A binder for this site on a bacterial DUF3806 domain-containing protein must cover aromatic and aliphatic side chains while also satisfying the charges and exposed loop backbone around them.

The target sequence is: MSYTQENFQEWIFYIGDKMDSFTEDFAHENNLILDYSIQSLDDIEKWIIKKYKDEDELIEDHKILDLLTIYIGETLRKHIGGKWAMDTENEDNAFYMMPVLTSPDFKGVKYKSPMTYATASIDRQQGNYISTILKNNMNDMSIPIKES

The starting minibinder, of 87 residues, is: MEEVLKEKRKRFRKLLKKLSESERKEALKELVEAFKGLGFKIEFIDEAYDENIATLLHVVRKLPLEDLEEIIKKLEEIVKEEEKKKK

This is the structural model for those sequences.
Amino acid sequence: MSYTQENFQEWIFYIGDKMDSFTEDFAHENNLILDYSIQSLDDIEKWIIKKYKDEDELIEDHKILDLLTIYIGETLRKHIGGKWAMDTENEDNAFYMMPVLTSPDFKGVKYKSPMTYATASIDRQQGNYISTILKNNMNDMSIPIKES
Amino acid sequence: MEEVLKEKRKRFRKLLKKLSESERKEALKELVEAFKGLGFKIEFIDEAYDENIATLLHVVRKLPLEDLEEIIKKLEEIVKEEEKKKK
């Protein structure tokens, strides 16, 4: 799958419909509770690690990778804010033509890349890699963490 | 062509796994300089190790073969130096 300047606004427009289906149908089919909680990030990460042999296998599963990107990103947005953006101009940007989150309030890395968190979780094999990223951001931003 | 790149990316990940977490943190600093020399604009923040790793693995997938081979050689040197410190 490729993201383009022309389809990025359409991609944003359909986030809601995609997440309605993902958090209901996909979650039910896979015995997951996808409620945008911190715990759900561990649950979806463990699902990724079990489902895919390596990063290449996930990257080739374009539809699922897109849905994982949106879910992780929307979960981040609910806890730390941010807006979806895509750099369509600077080819030397590491995230050129990739949806990322940005906010003037982010303290550390200014561009959060949920897609790369999903793919890297397979290499990391931790099961809590993605939620650790979120928790560290919440701590850096002095946002209280609600574990339940 | 595509198979050669996949093999080289696997080698990079394998080399990275030879390093402990603390050794990887130091290796990232050296790799950042190498990526800047190749023309990439990369935001690495020392305190954001987990985000930096995700970015690193992503950028490695974007490299053409000769740049990837140069980055692999750099990482091989780092692994070799870290193995010497353990003796």

The binder's third helix lies across target Phe95, Thr116, Tyr117 and Tyr129. The preceding loop hydrogen-bonds to target backbone, and the first helix supplies salt bridges. All structures and outcomes here are computed, and none has been checked by experiment. Each step modifies, and is compared with, the best design so far.

Variant K41S/D50Y/H58L is predicted to be a severely compromised binder. Binder positions 41 and 58 lose their hydrogen bonds to the backbone of target Ala94, and position 50 trades a salt bridge with target Arg124 for packing. The added packing apparently cannot repay the polar losses.

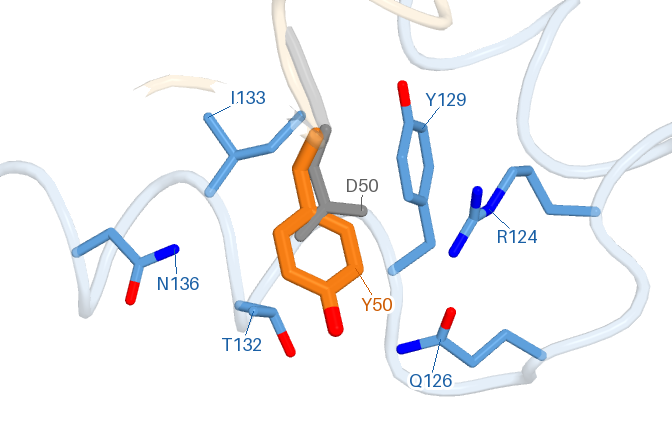
D50Y near target Arg124, Tyr129 and Ile133, with the old side chain gray, the new one orange and target residues blue. Here and below, any dashes link polar atoms that lie close in one sampled model; the text goes by what most predictions agree on, which may be fewer bonds.

The E43D/D50F variant shows greatly reduced predicted binding, and no reliable placement emerges. The shorter aspartate may miss the backbone of target Lys110, which binder Glu43 reaches, and phenylalanine cannot form the salt bridge to target Arg124.

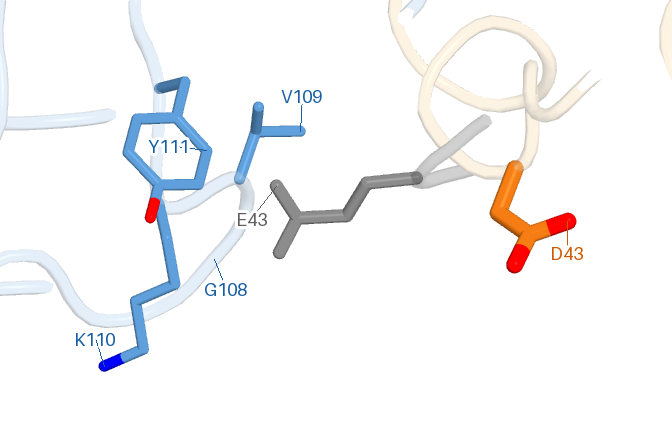
E43D, laid onto the earlier design's pose, beside target Val109 and Lys110.

Given E43T/A54D, modelled binding drops steeply. The new geometry is uncertain, but binder Ala54 originally rests against target Thr116 and Tyr117, where burying a carboxylate could be costly.

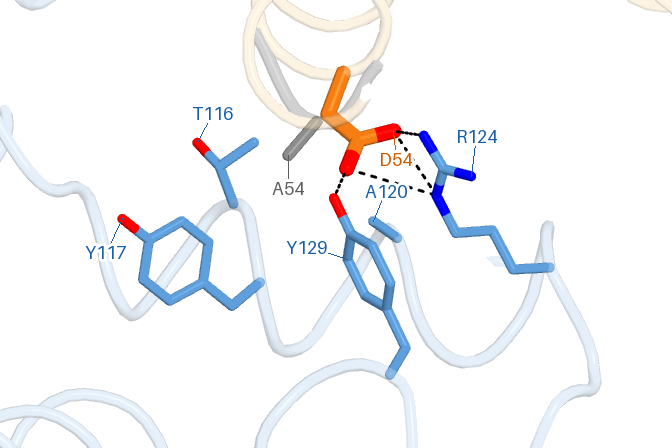
A54D among target Thr116, Tyr117 and Tyr129.

For R13Y/E43K/A54K, predicted affinity falls sharply, leaving the complex ill defined. Tyrosine cannot keep the salt bridge from binder Arg13 to target Glu55. One new lysine would sit near target Lys110, and the other would need far more room than alanine.

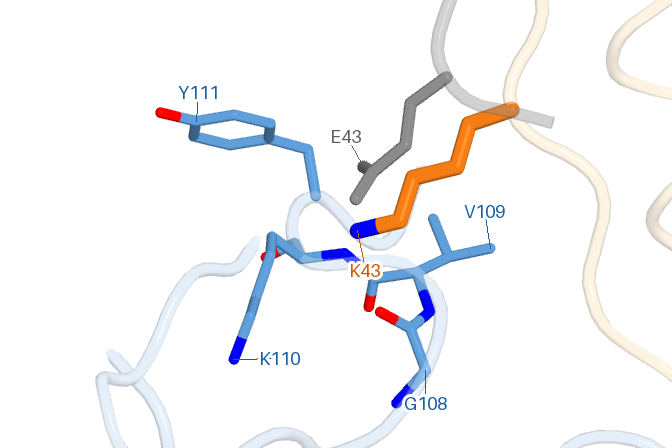
E43K, overlaid on the earlier pose, near target Val109 and Lys110.

Variant A48L/V59E behaves as a much poorer binder in the prediction, without a dependable orientation. Binder Ala48 originally only grazes target Val109, while binder Val59 rests on target Ala94, a nonpolar contact that probably suits glutamate badly.

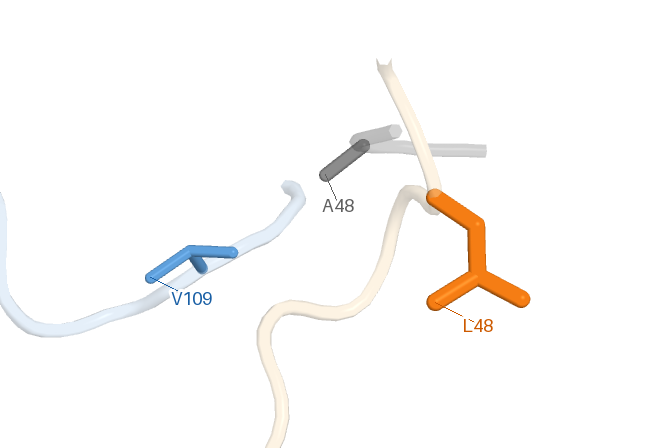
A48L, superimposed on the earlier pose, beside target Val109.

The E21D/E43D/A54R variant shows much weaker computed binding. Its contacts cannot be assigned, but it shortens the acids that meet target Arg124 and Lys110 and puts a long cation where a methyl group fitted.

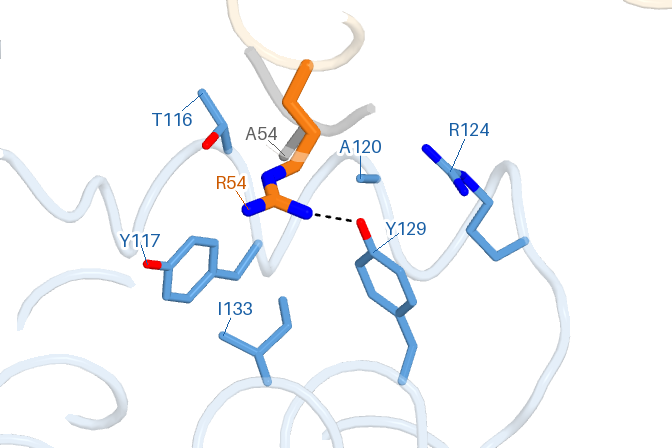
A54R with target Thr116, Tyr117, Arg124 and Tyr129.

With E43K/H58Q, expected binding drops heavily, and the binder finds no convincing position. Binder His58 originally touches target Phe95, Met98 and Thr116. Glutamine can hydrogen-bond but lacks a ring for such packing, although the charge reversal at binder position 43 may matter as much.

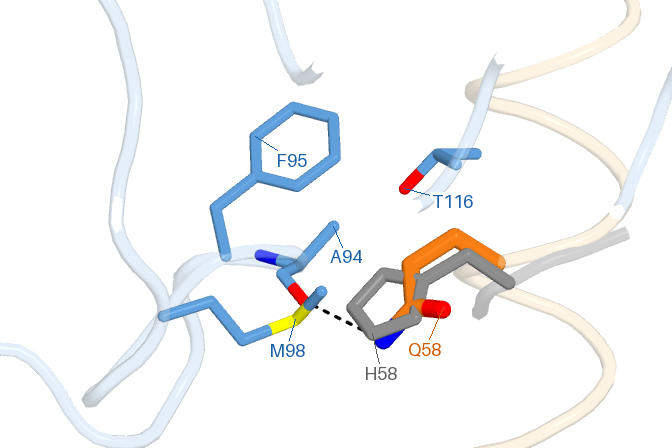
H58Q near target Ala94, Phe95, Met98 and Thr116.

For N52W/A54Y, predicted affinity falls a long way. Binder Trp52 gains contact with target Ala94 and Phe95, while Tyr54 leaves alanine's place on target Thr116 and Tyr117 to hydrogen-bond with target Asp123. The binder's loop loses hydrogen bonds to target Ala94 and Lys110, suggesting that the large rings shift the binder.

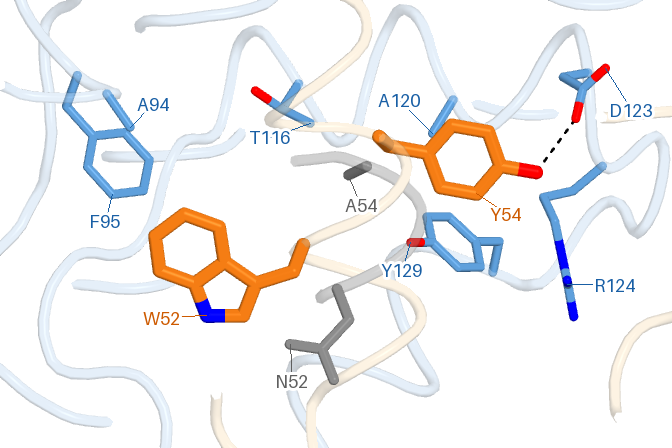
A54Y and N52W with target Ala94, Phe95, Asp123 and Arg124.

Variant E43M/Y49Q/A54Q is modelled as a badly weakened binder with no trustworthy arrangement. Binder Tyr49 has little target contact to lose, so likelier causes are crowding at position 54 and methionine's inability to replace the hydrogen bond of Glu43.

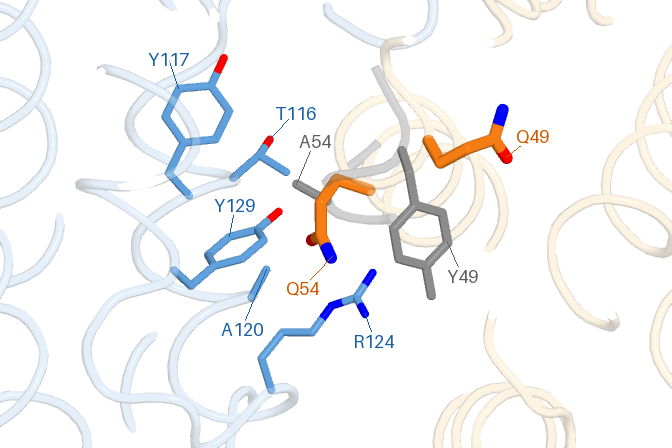
A54Q and Y49Q near target Thr116, Tyr117 and Arg124.

The K41E/H58W variant shows improved predicted binding and replaces the starting sequence as the best design so far. Binder Glu41 keeps the backbone pairing with target Asp92 and Ala94 and adds a hydrogen bond to target Asn90. Binder Trp58, like histidine, offers a ring NH and bonds to the backbone of target Ala94, while its packing moves from target Phe95 to Met115. Either change could supply the gain, and both are carried forward.

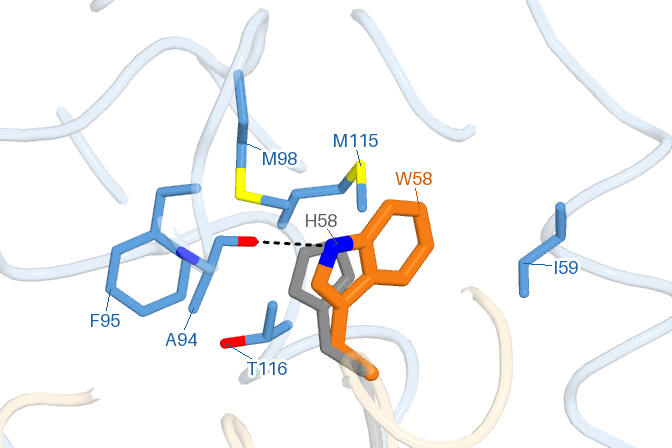
H58W among target Ala94, Phe95, Met98 and Met115.

Given G39R/D50W/W58Y, computed binding drops drastically, and the new contacts are uncertain. Removing binder Asp50 forfeits its pairing with target Arg124, and tyrosine may fit the target's methionines less well than tryptophan. Binder Gly39 has little contact, but arginine could restrict its loop.

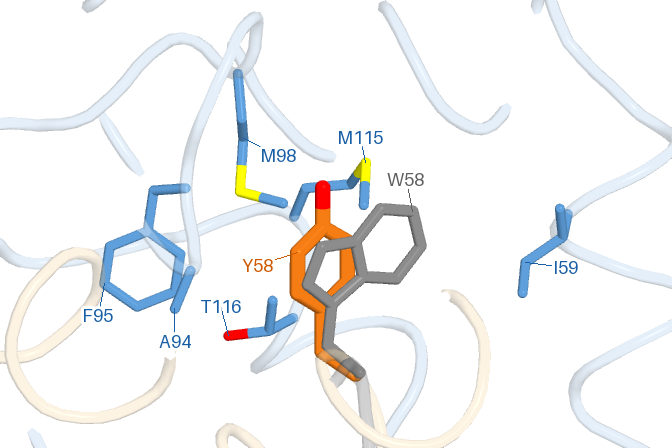
W58Y, placed on the earlier pose, near target Met98, Met115 and Thr116.

For S20A/E21D/I45S, predicted affinity rises, and all three changes join the best design so far. Binder Asp21 preserves the salt bridge to target Arg124, which Ala20 just brushes. Binder Ser45 still touches target Gly108 but releases Val109. A repulsion between binder Arg24 and target Arg124 disappears, yet binder Lys17 now approaches that same charge, and both Lys17 and Asp50 lose salt bridges. These contacts do not readily explain the gain.

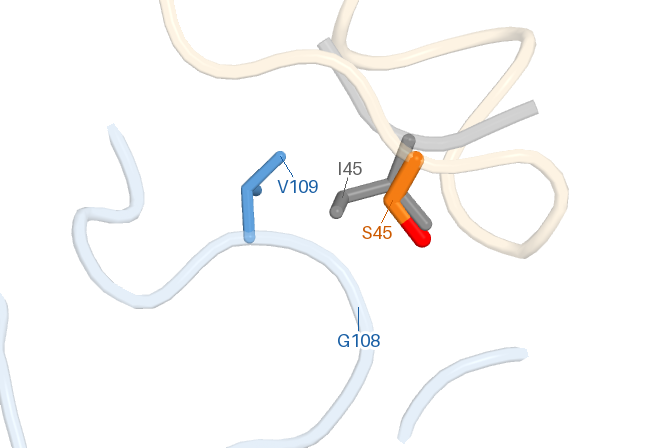
I45S beside target Gly108 and Val109.

Variant L5I/N52Q/A54S is predicted to be roughly equivalent to the best design so far and is not kept. Binder positions 5 and 52 make little or no target contact. Binder Ser54 fits against target Thr116 and Tyr117 and hydrogen-bonds to Tyr129, suggesting room for a small hydroxyl group.

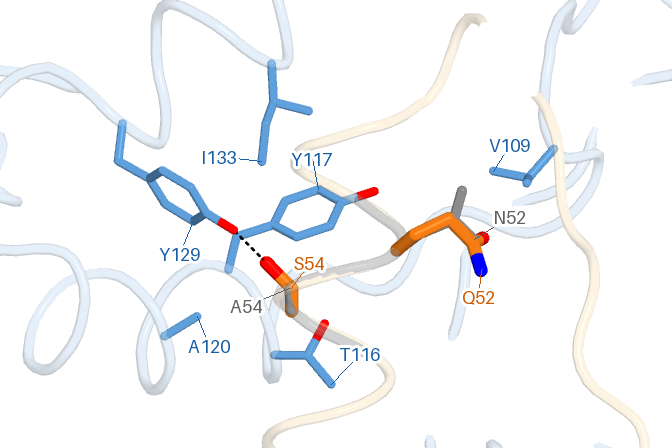
A54S and N52Q with target Val109, Thr116, Tyr117 and Tyr129.

The F44V/E47Q variant shows essentially unchanged modelled binding and is set aside. Binder position 44 only skims target Val109 with either residue. Binder Gln47 removes a like-charge pairing with target Asp140, to no evident net benefit.

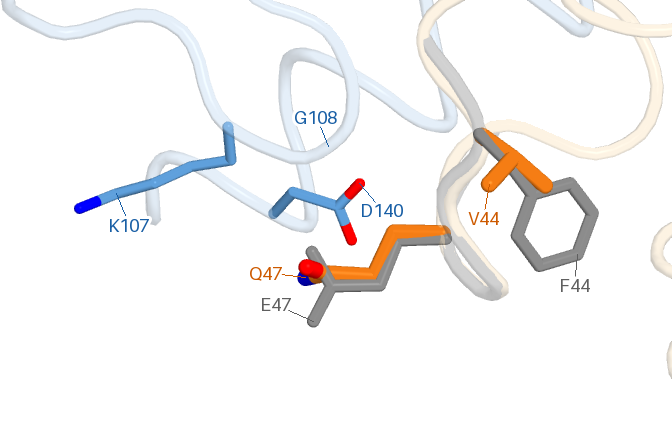
E47Q and F44V near target Lys107, Gly108 and Asp140.

With F40Y/S45H/N52F, expected binding drops sharply. Binder His45 gains a hydrogen bond to the backbone of target Gly108, but positions 40 and 52 lose even their faint contacts. Binder Glu41 and Glu43 lose bonds to the backbone of target Ala94 and Tyr111, respectively, so the loop may be displaced.

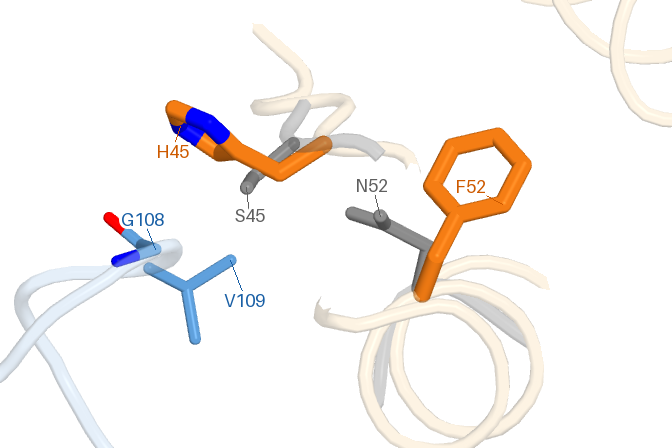
S45H and N52F with target Gly108 and Val109.

For F44Y/A54R/R61Q, computed affinity falls far below that of the best design so far. Binder Arg54 gains hydrogen bonds to target Ser113 and Thr116, and Tyr44 makes no lasting contact. Binder Gln61 replaces salt bridges to target Glu55 and Asp56 with a hydrogen bond to Glu55, while Trp58 shifts from target Ile59 and Met115 toward Phe95. Lost charge pairing and altered packing could both contribute.

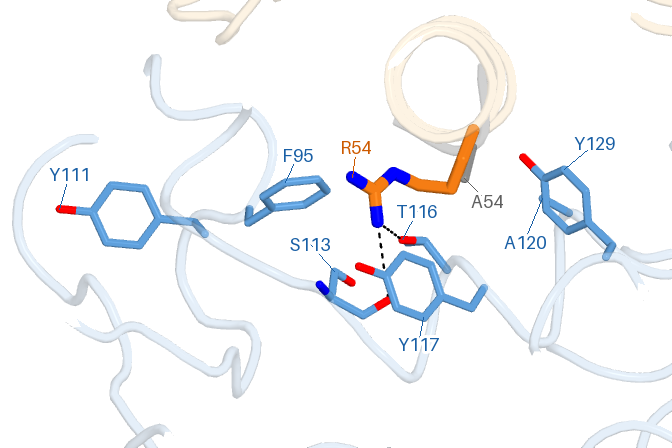
A54R among target Phe95, Ser113, Thr116 and Tyr117.

The best design overall carries S20A/E21D/K41E/I45S/H58W and is predicted to bind far better than the start. Its sequence is: MEEVLKEKRKRFRKLLKKLADSERKEALKELVEAFKGLGFEIEFSDEAYDENIATLLWVVRKLPLEDLEEIIKKLEEIVKEEEKKKK

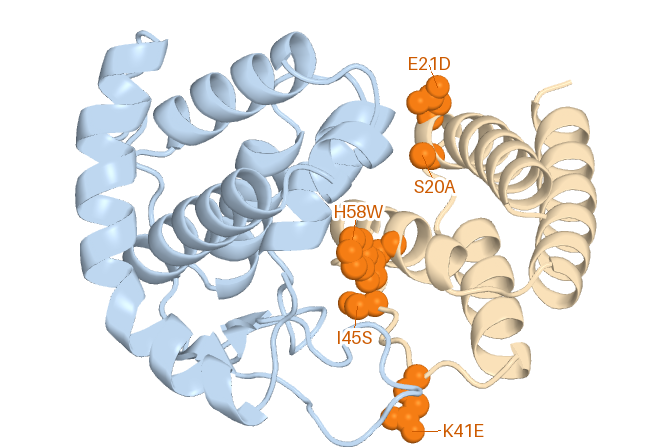
The final complex, with the target pale blue, the binder pale orange and the changed side chains as orange spheres.

The predictions favor a third helix with alanine or serine at binder position 54, against target Thr116, and tryptophan at 58, against target Ile59, Met98 and Met115. Binder Thr55, Leu57 and Val59 extend the packing. Charged partners surround this center: binder Glu51 meets target Lys112, binder Arg61 meets target Glu55 and Asp56, and binder Asp21 meets target Arg124. In the binder's loop, the favored glutamates at 41 and 43 hydrogen-bond to the target's loops, and a small serine suffices at 45.

Because every step combines changes, preferences at single positions remain inferences. On that evidence, the predictions argue against anything larger than serine at binder position 54, aromatic rings at 50 or 52, replacement of Glu43, and extra packing that costs hydrogen bonds to the target's backbone.